Student: The target is a nicotinamide-nucleotide amidohydrolase family protein from Methanomassiliicoccales: MAASDLQELMLEKGLTLSLAESCTGGMISSSITDRPGSSAYFIGSAITYSNQSKISILGVRPETISEFGAVSRETSVEMALGASRIFDTDISASVTGIAGPDGGSVSKPIGTVWMTVTDGSRCISSVFHFDGNRDDIRTNSANALIDMIIDFVKGVL

The starting design is a 63-residue minibinder: RSEEDERRGQDLWLEFQDEFDDPDPDEEGYDDWEEYLDENADEEVKEAGLEYYEELLEERRRR

This is the structural model for those sequences.
């Protein structure tokens, strides 16, 4: 399983992890903490569901959200860097997206999810478009972020 | 118009973005935004919010 592979890798490397979640509502953090021993590397997460919480908790700039939207590369970068600062972890990652069933637009259809992984200096961002219902989109986001973190730590990204 | 009125107009846009699932500023969205301002702002804040939306539209056209 992806979370099991993540745990092995993080413990092997002696690295710590934090997350900034939005559309996933804590599912990614839950997947990680389901595994015994996760406290050795997983420090915590912020579930910043509203725009105001992204600003007040993670320090995302209001201008970034206003100009690019909450579901954007720019917002995902600031979310990840915010988690990095707050939790003081070696690796931090963010997810923000439109899970549906309502919402979406031509430029940001339902299933659009931005993710960023950072070590505090270098940031790698990716956009995903997932199919399916709300549960599918949220579940696929959780799996994709875990895989992205693994790839980042391995040096593939 | 005061800095507080302008800040409140911008804050209302953030709230609108949350309520309507991250809408992009576009010409078709103007009426919905104006209606939201009518429901949530006094006249000074509404004026600031409408001007702010025009700035967002202008910025988006340049991308």

How does it sit?

Tutor: Every structure and outcome here is computed, not measured. The binder's first helix lays W13, L14, Q17 and D18 across target S50, N51, I65 and S66. The following loop reaches target G69 to V71, G103, S107 and K108, while the third helix and tail meet target S66 to F68.

Student: The first design is D11N+P23A+D24V+Y30R. Of these binder residues, only D24 has a steady contact, a hydrogen bond to target S107. Could you tell me whether affinity improves?

Tutor: No, predicted affinity is steady. V24 only grazes target E67 to G69 and K108, and the others stay clear. The starting design remains the template, the best so far, on which substitutions are made.

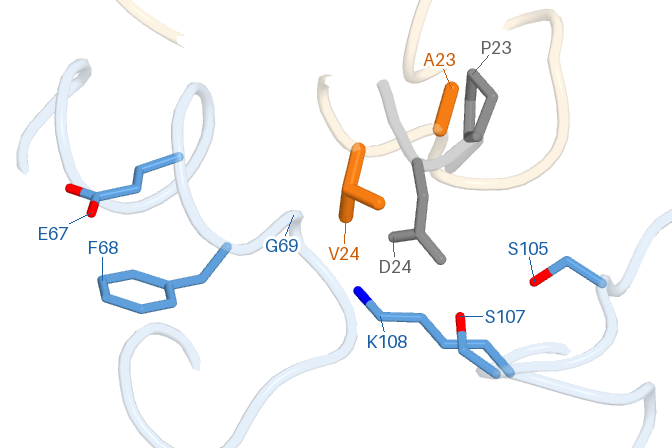
D24V and P23A near target E67, F68 and S107, with old side chains gray, new ones orange and target residues blue. Here and below, any dashes link polar atoms that lie close in one sampled model; the text follows the consensus of the predictions, so the two can differ.

Student: W13 and Q17 hydrogen-bond to the target backbone at S66 and I65, and D24 to target S107. D22 bonds to the backbone of target A70 and V71 and forms a salt bridge with K108. Does W13Y+Q17F+D22W+D24N strengthen the hold?

Tutor: No, predicted binding gets far weaker, and no reliable pose emerges. Losing several polar anchors is a plausible cause.

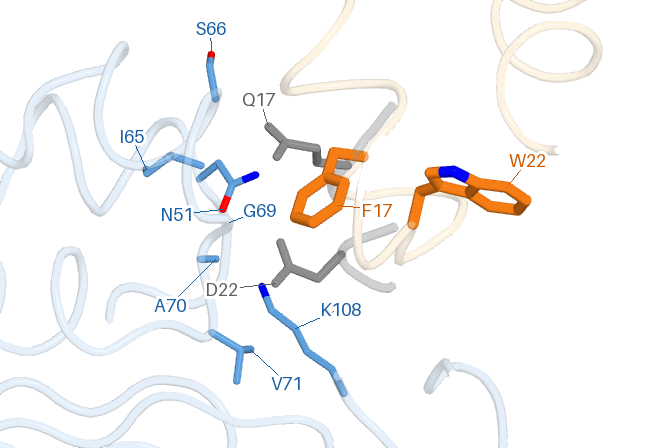
D22W and Q17F, overlaid on the template's pose, near target I65, A70 and K108.

Student: L56, in the third helix, rests against target E67. Does L56H weaken binding?

Tutor: Yes, it is predicted to. Histidine finds no steady contact, and despite new contacts elsewhere, binder D22 and R63 lose packing. Leucine may help seat this helix.

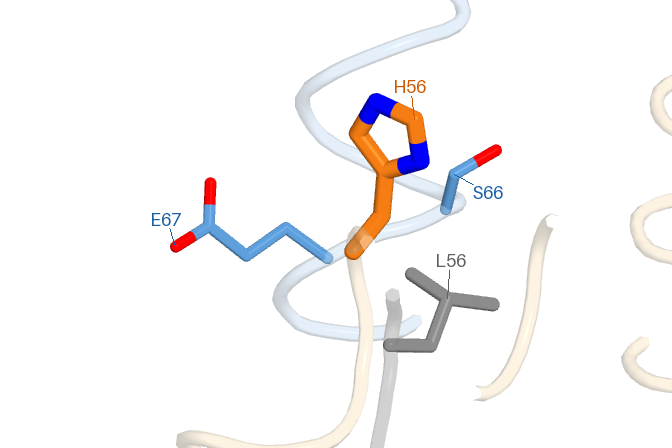
L56H beside target S66 and E67.

Student: Does L56G, at that same contact with target E67, improve affinity?

Tutor: No, predicted affinity drops sharply, with no dependable pose. Glycine removes the packing side chain and probably loosens the helix.

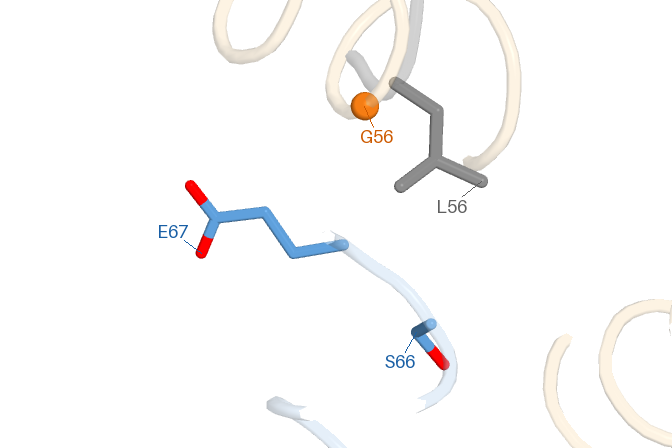
L56G beside target S66 and E67.

Student: Does D22E, lengthening the loop acid held by target G69 to V71 and K108, strengthen binding?

Tutor: No, modelled binding gets weaker. Glutamate keeps those partners and adds target I98, so the contacts don't explain it. Perhaps the extra length strains the loop.

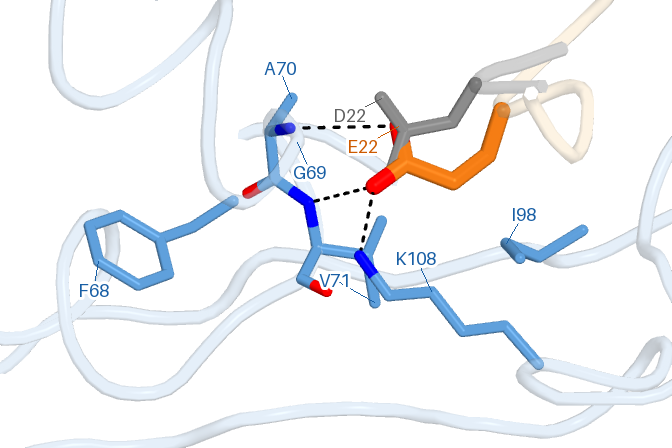
D22E among target A70, V71, I98 and K108.

Student: Does D24V alone, giving up the hydrogen bond to target S107, weaken binding?

Tutor: No, it strengthens predicted binding and joins the template. Valine lies against target F68, whose ring likely prefers a nonpolar neighbour. Its companions in the first design apparently masked the benefit.

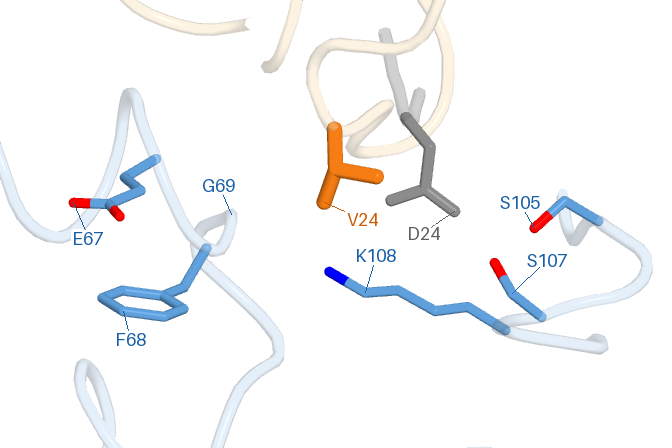
D24V near target F68 and S107.

Student: R1M+Q10M+G29V+Y53F replaces four residues without steady target contacts. Does affinity improve?

Tutor: Yes, computed affinity improves, and all four enter the template. M10, in the first helix, now touches target P62, while binder D18 loses a hydrogen bond to target N51. The nonpolar contact may help, but no substitution can be credited alone.

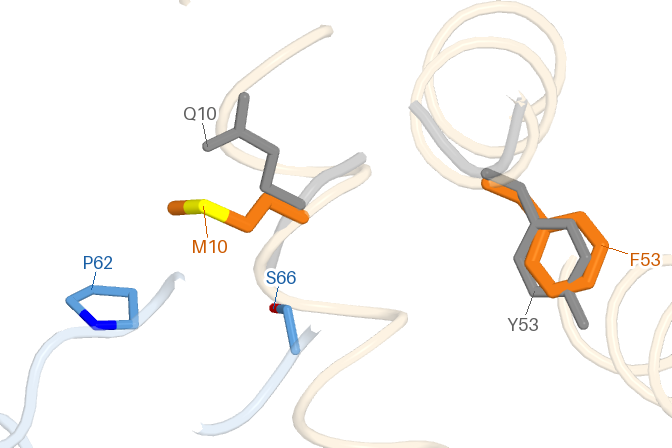
Q10M and Y53F with target P62 and S66.

Student: D21 in the loop and Y52 in the third helix touch and hydrogen-bond to target G103 and S66, respectively. Does D21P+Y52W strengthen the hold?

Tutor: No, predicted binding gets much weaker. Both still touch their partners but lose the hydrogen bonds, and binder L56 and R63 lose packing. Those losses, or proline's rigidity, could be responsible.

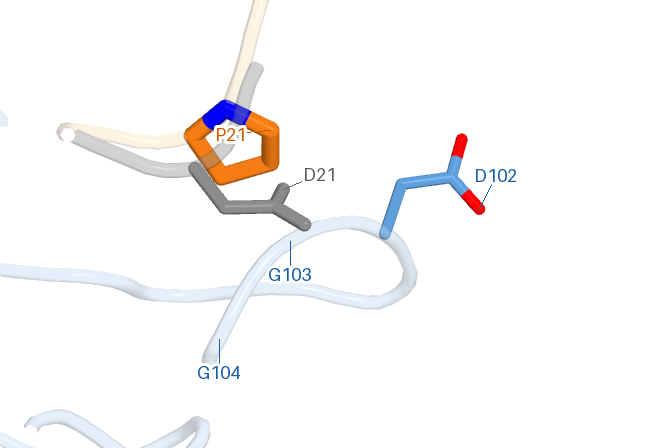
D21P beside target D102, G103 and G104.

Student: Does D21P+D22E, changing the contacts with target G103 and with G69 to V71 and K108, weaken binding?

Tutor: Yes, greatly, in the prediction, leaving no trustworthy pose. A stiffened loop may accommodate the longer acid even less well.

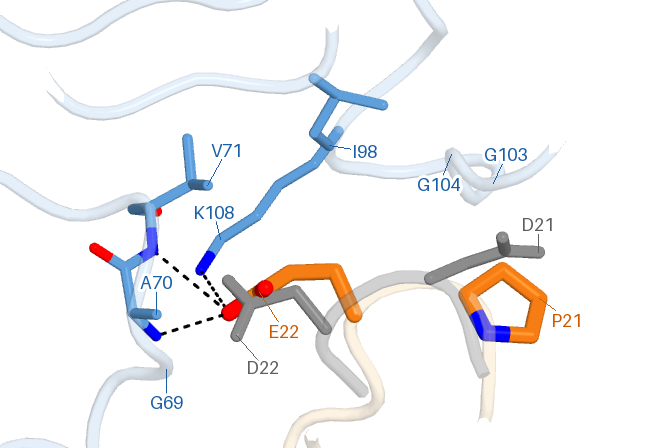
D21P and D22E near target A70, V71, G103 and K108.

Student: D22E+R60F pairs that same acid substitution with one at a third-helix arginine that grazes target E67. Does affinity improve?

Tutor: No, predicted affinity drops steeply. E22 keeps its hydrogen bonds and salt bridge, F60 has no steady partner, and binder Q17 and P25 lose packing on target I65 and E67. The binder may sit less snugly.

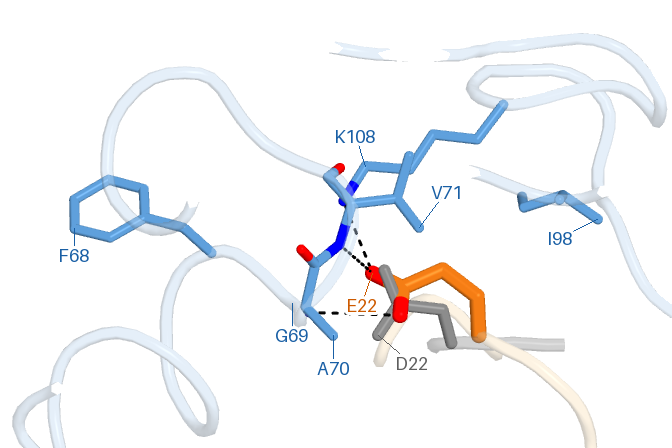
D22E near target G69, V71, I98 and K108.

Student: D18, in the first helix, touches target S50 and N51 and hydrogen-bonds to the latter's backbone. Does D18Y strengthen binding?

Tutor: No, binding is expected to weaken. Tyrosine leans on target Y49 and S50 but loses N51, suggesting that ring packing cannot replace the polar contact.

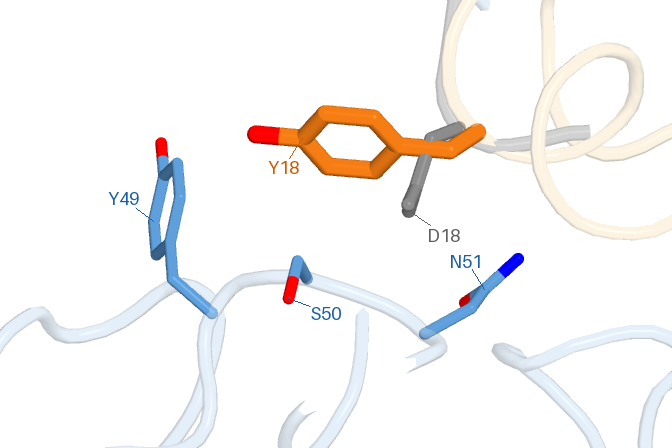
D18Y beside target Y49, S50 and N51.

Student: D21 bonds to the backbone of target G103, while the terminal R63 touches target F68 and forms a salt bridge with E67. Does D21G+R63K weaken binding?

Tutor: No, it strengthens modelled binding, and both join the template. K63 keeps the salt bridge, G21 merely brushes target I98, G103 and G104, and binder D22 gains a backbone hydrogen bond to target K108. A more flexible loop may settle better.

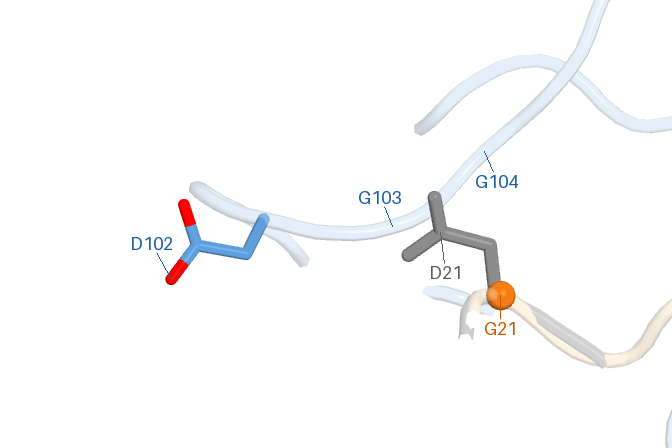
D21G beside target D102, G103 and G104.

Student: Y30, in the second helix, has no steady contact, and K63 pairs with target E67. Does Y30R+K63R improve affinity?

Tutor: No, predicted affinity is steady, so the template stays. R30 finds no partner, while R63 keeps the salt bridge and adds target F68. Either positive residue seems to serve at the tail.

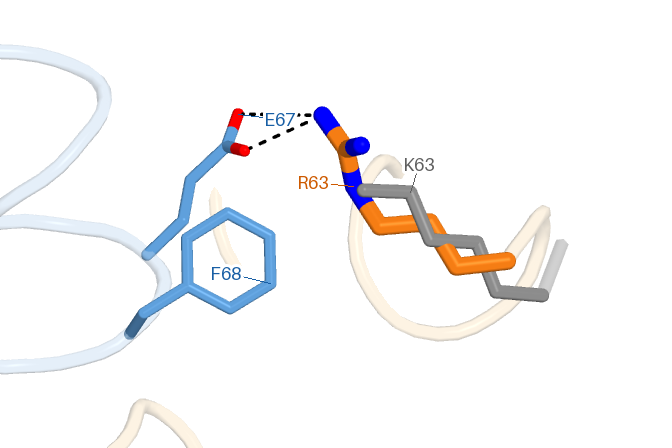
K63R beside target E67 and F68.

Student: In the loop, G21 skims target I98, G103 and G104, and P25 rests on target E67. Does G21V+P25L strengthen the hold?

Tutor: No, computed binding gets far weaker. V21 presses against target I98 and G103, but L25 hardly reaches E67. Binder D22 loses its backbone bond to target K108, and V24 its packing on target F68, suggesting a distorted loop.

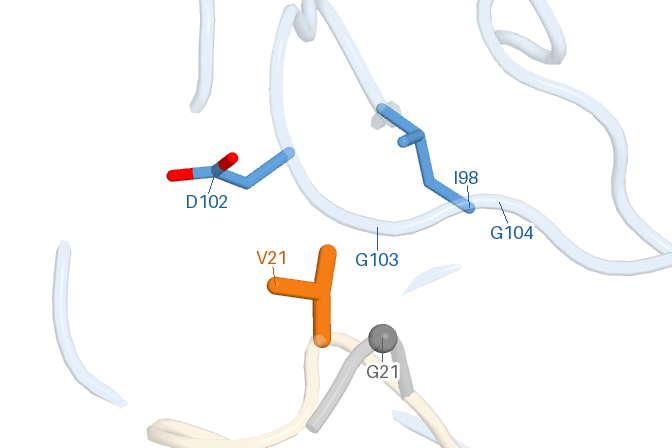
G21V near target I98, G103 and G104.

Student: Q17 bonds to target I65 and S66, G21 skims target G103, D22 grips target A70, V71 and K108, and K63 pairs with target E67. Does Q17L+G21T+D22Y+K63N weaken binding?

Tutor: Yes, the predicted loss is large, and the binder has no convincing placement. Removing hydrogen bonds and both salt bridges together probably costs too much.

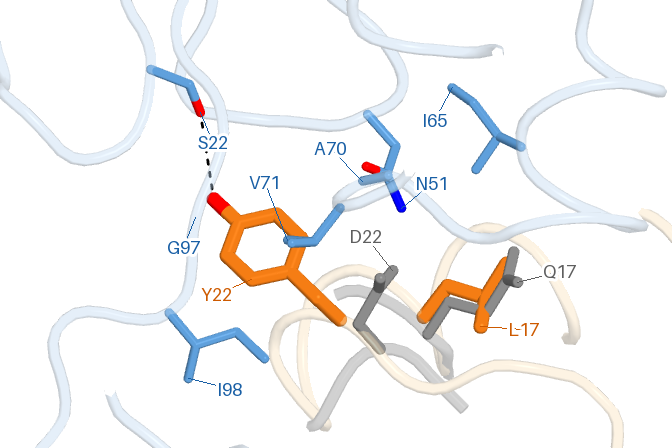
D22Y and Q17L near target N51, I65, A70 and V71.

Student: G21D restores aspartate where glycine brushes target I98, G103 and G104. Does affinity improve?

Tutor: No, predicted affinity drops, although aspartate sits against target G103. This isolates glycine's advantage, which may come from its small size or backbone freedom.

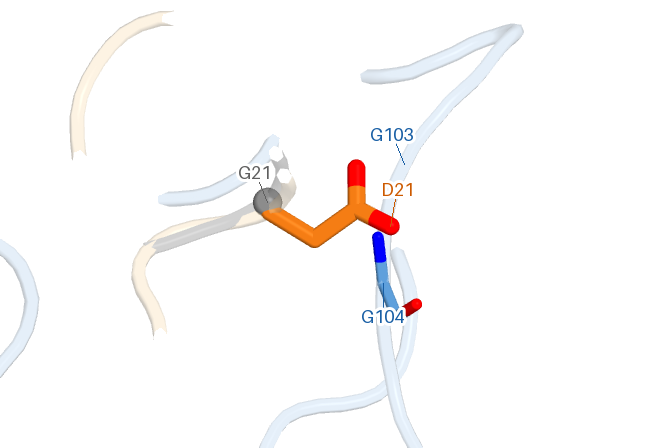
G21D beside target G103 and G104.

Student: D22 holds target G69 to V71 and K108, and P25 touches target E67. Does D22E+P25G strengthen binding?

Tutor: No, modelled binding gets much weaker, without a reliable pose. Glutamate is unfavorable alone, and losing proline may also unsettle the loop.

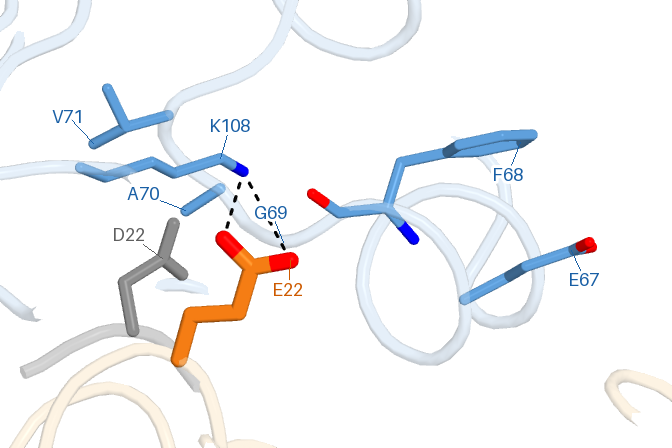
D22E near target E67, A70, V71 and K108.

Student: Which design is best overall?

Tutor: The one carrying R1M+Q10M+D21G+D24V+G29V+Y53F+R63K, predicted to bind far better than the start, with a confidently modelled interface: MSEEDERRGMDLWLEFQDEFGDPVPDEEVYDDWEEYLDENADEEVKEAGLEYFEELLEERRRK

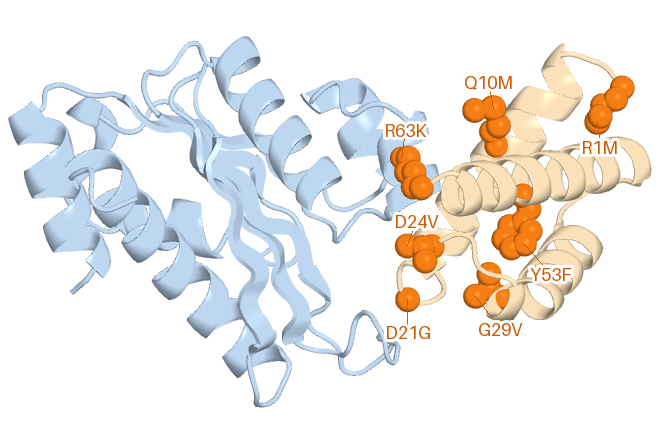
The final complex, with the target pale blue, the binder pale orange and substituted side chains as orange spheres.

Student: What does this target want from a binder?

Tutor: The predictions favor a loop with aspartate at 22, bonding to the backbone of target A70 and V71 and pairing with K108. Around it they favor glycine at 21 and nonpolar valine at 24, against target F68. Proline at 25 looks worth keeping, though it is never changed alone.

In the binder's helices, they favor D18 at target N51 and leucine at 56, and the best design retains W13, L14, Q17 and Y52 around target I65 and S66. Lysine or arginine at 63 suits target E67.

They disfavor lengthening binder D22, tyrosine at 18, and histidine or glycine at 56. Combinations placing proline or a branched residue at 21, or an aromatic ring at 22, are also predicted to fare poorly.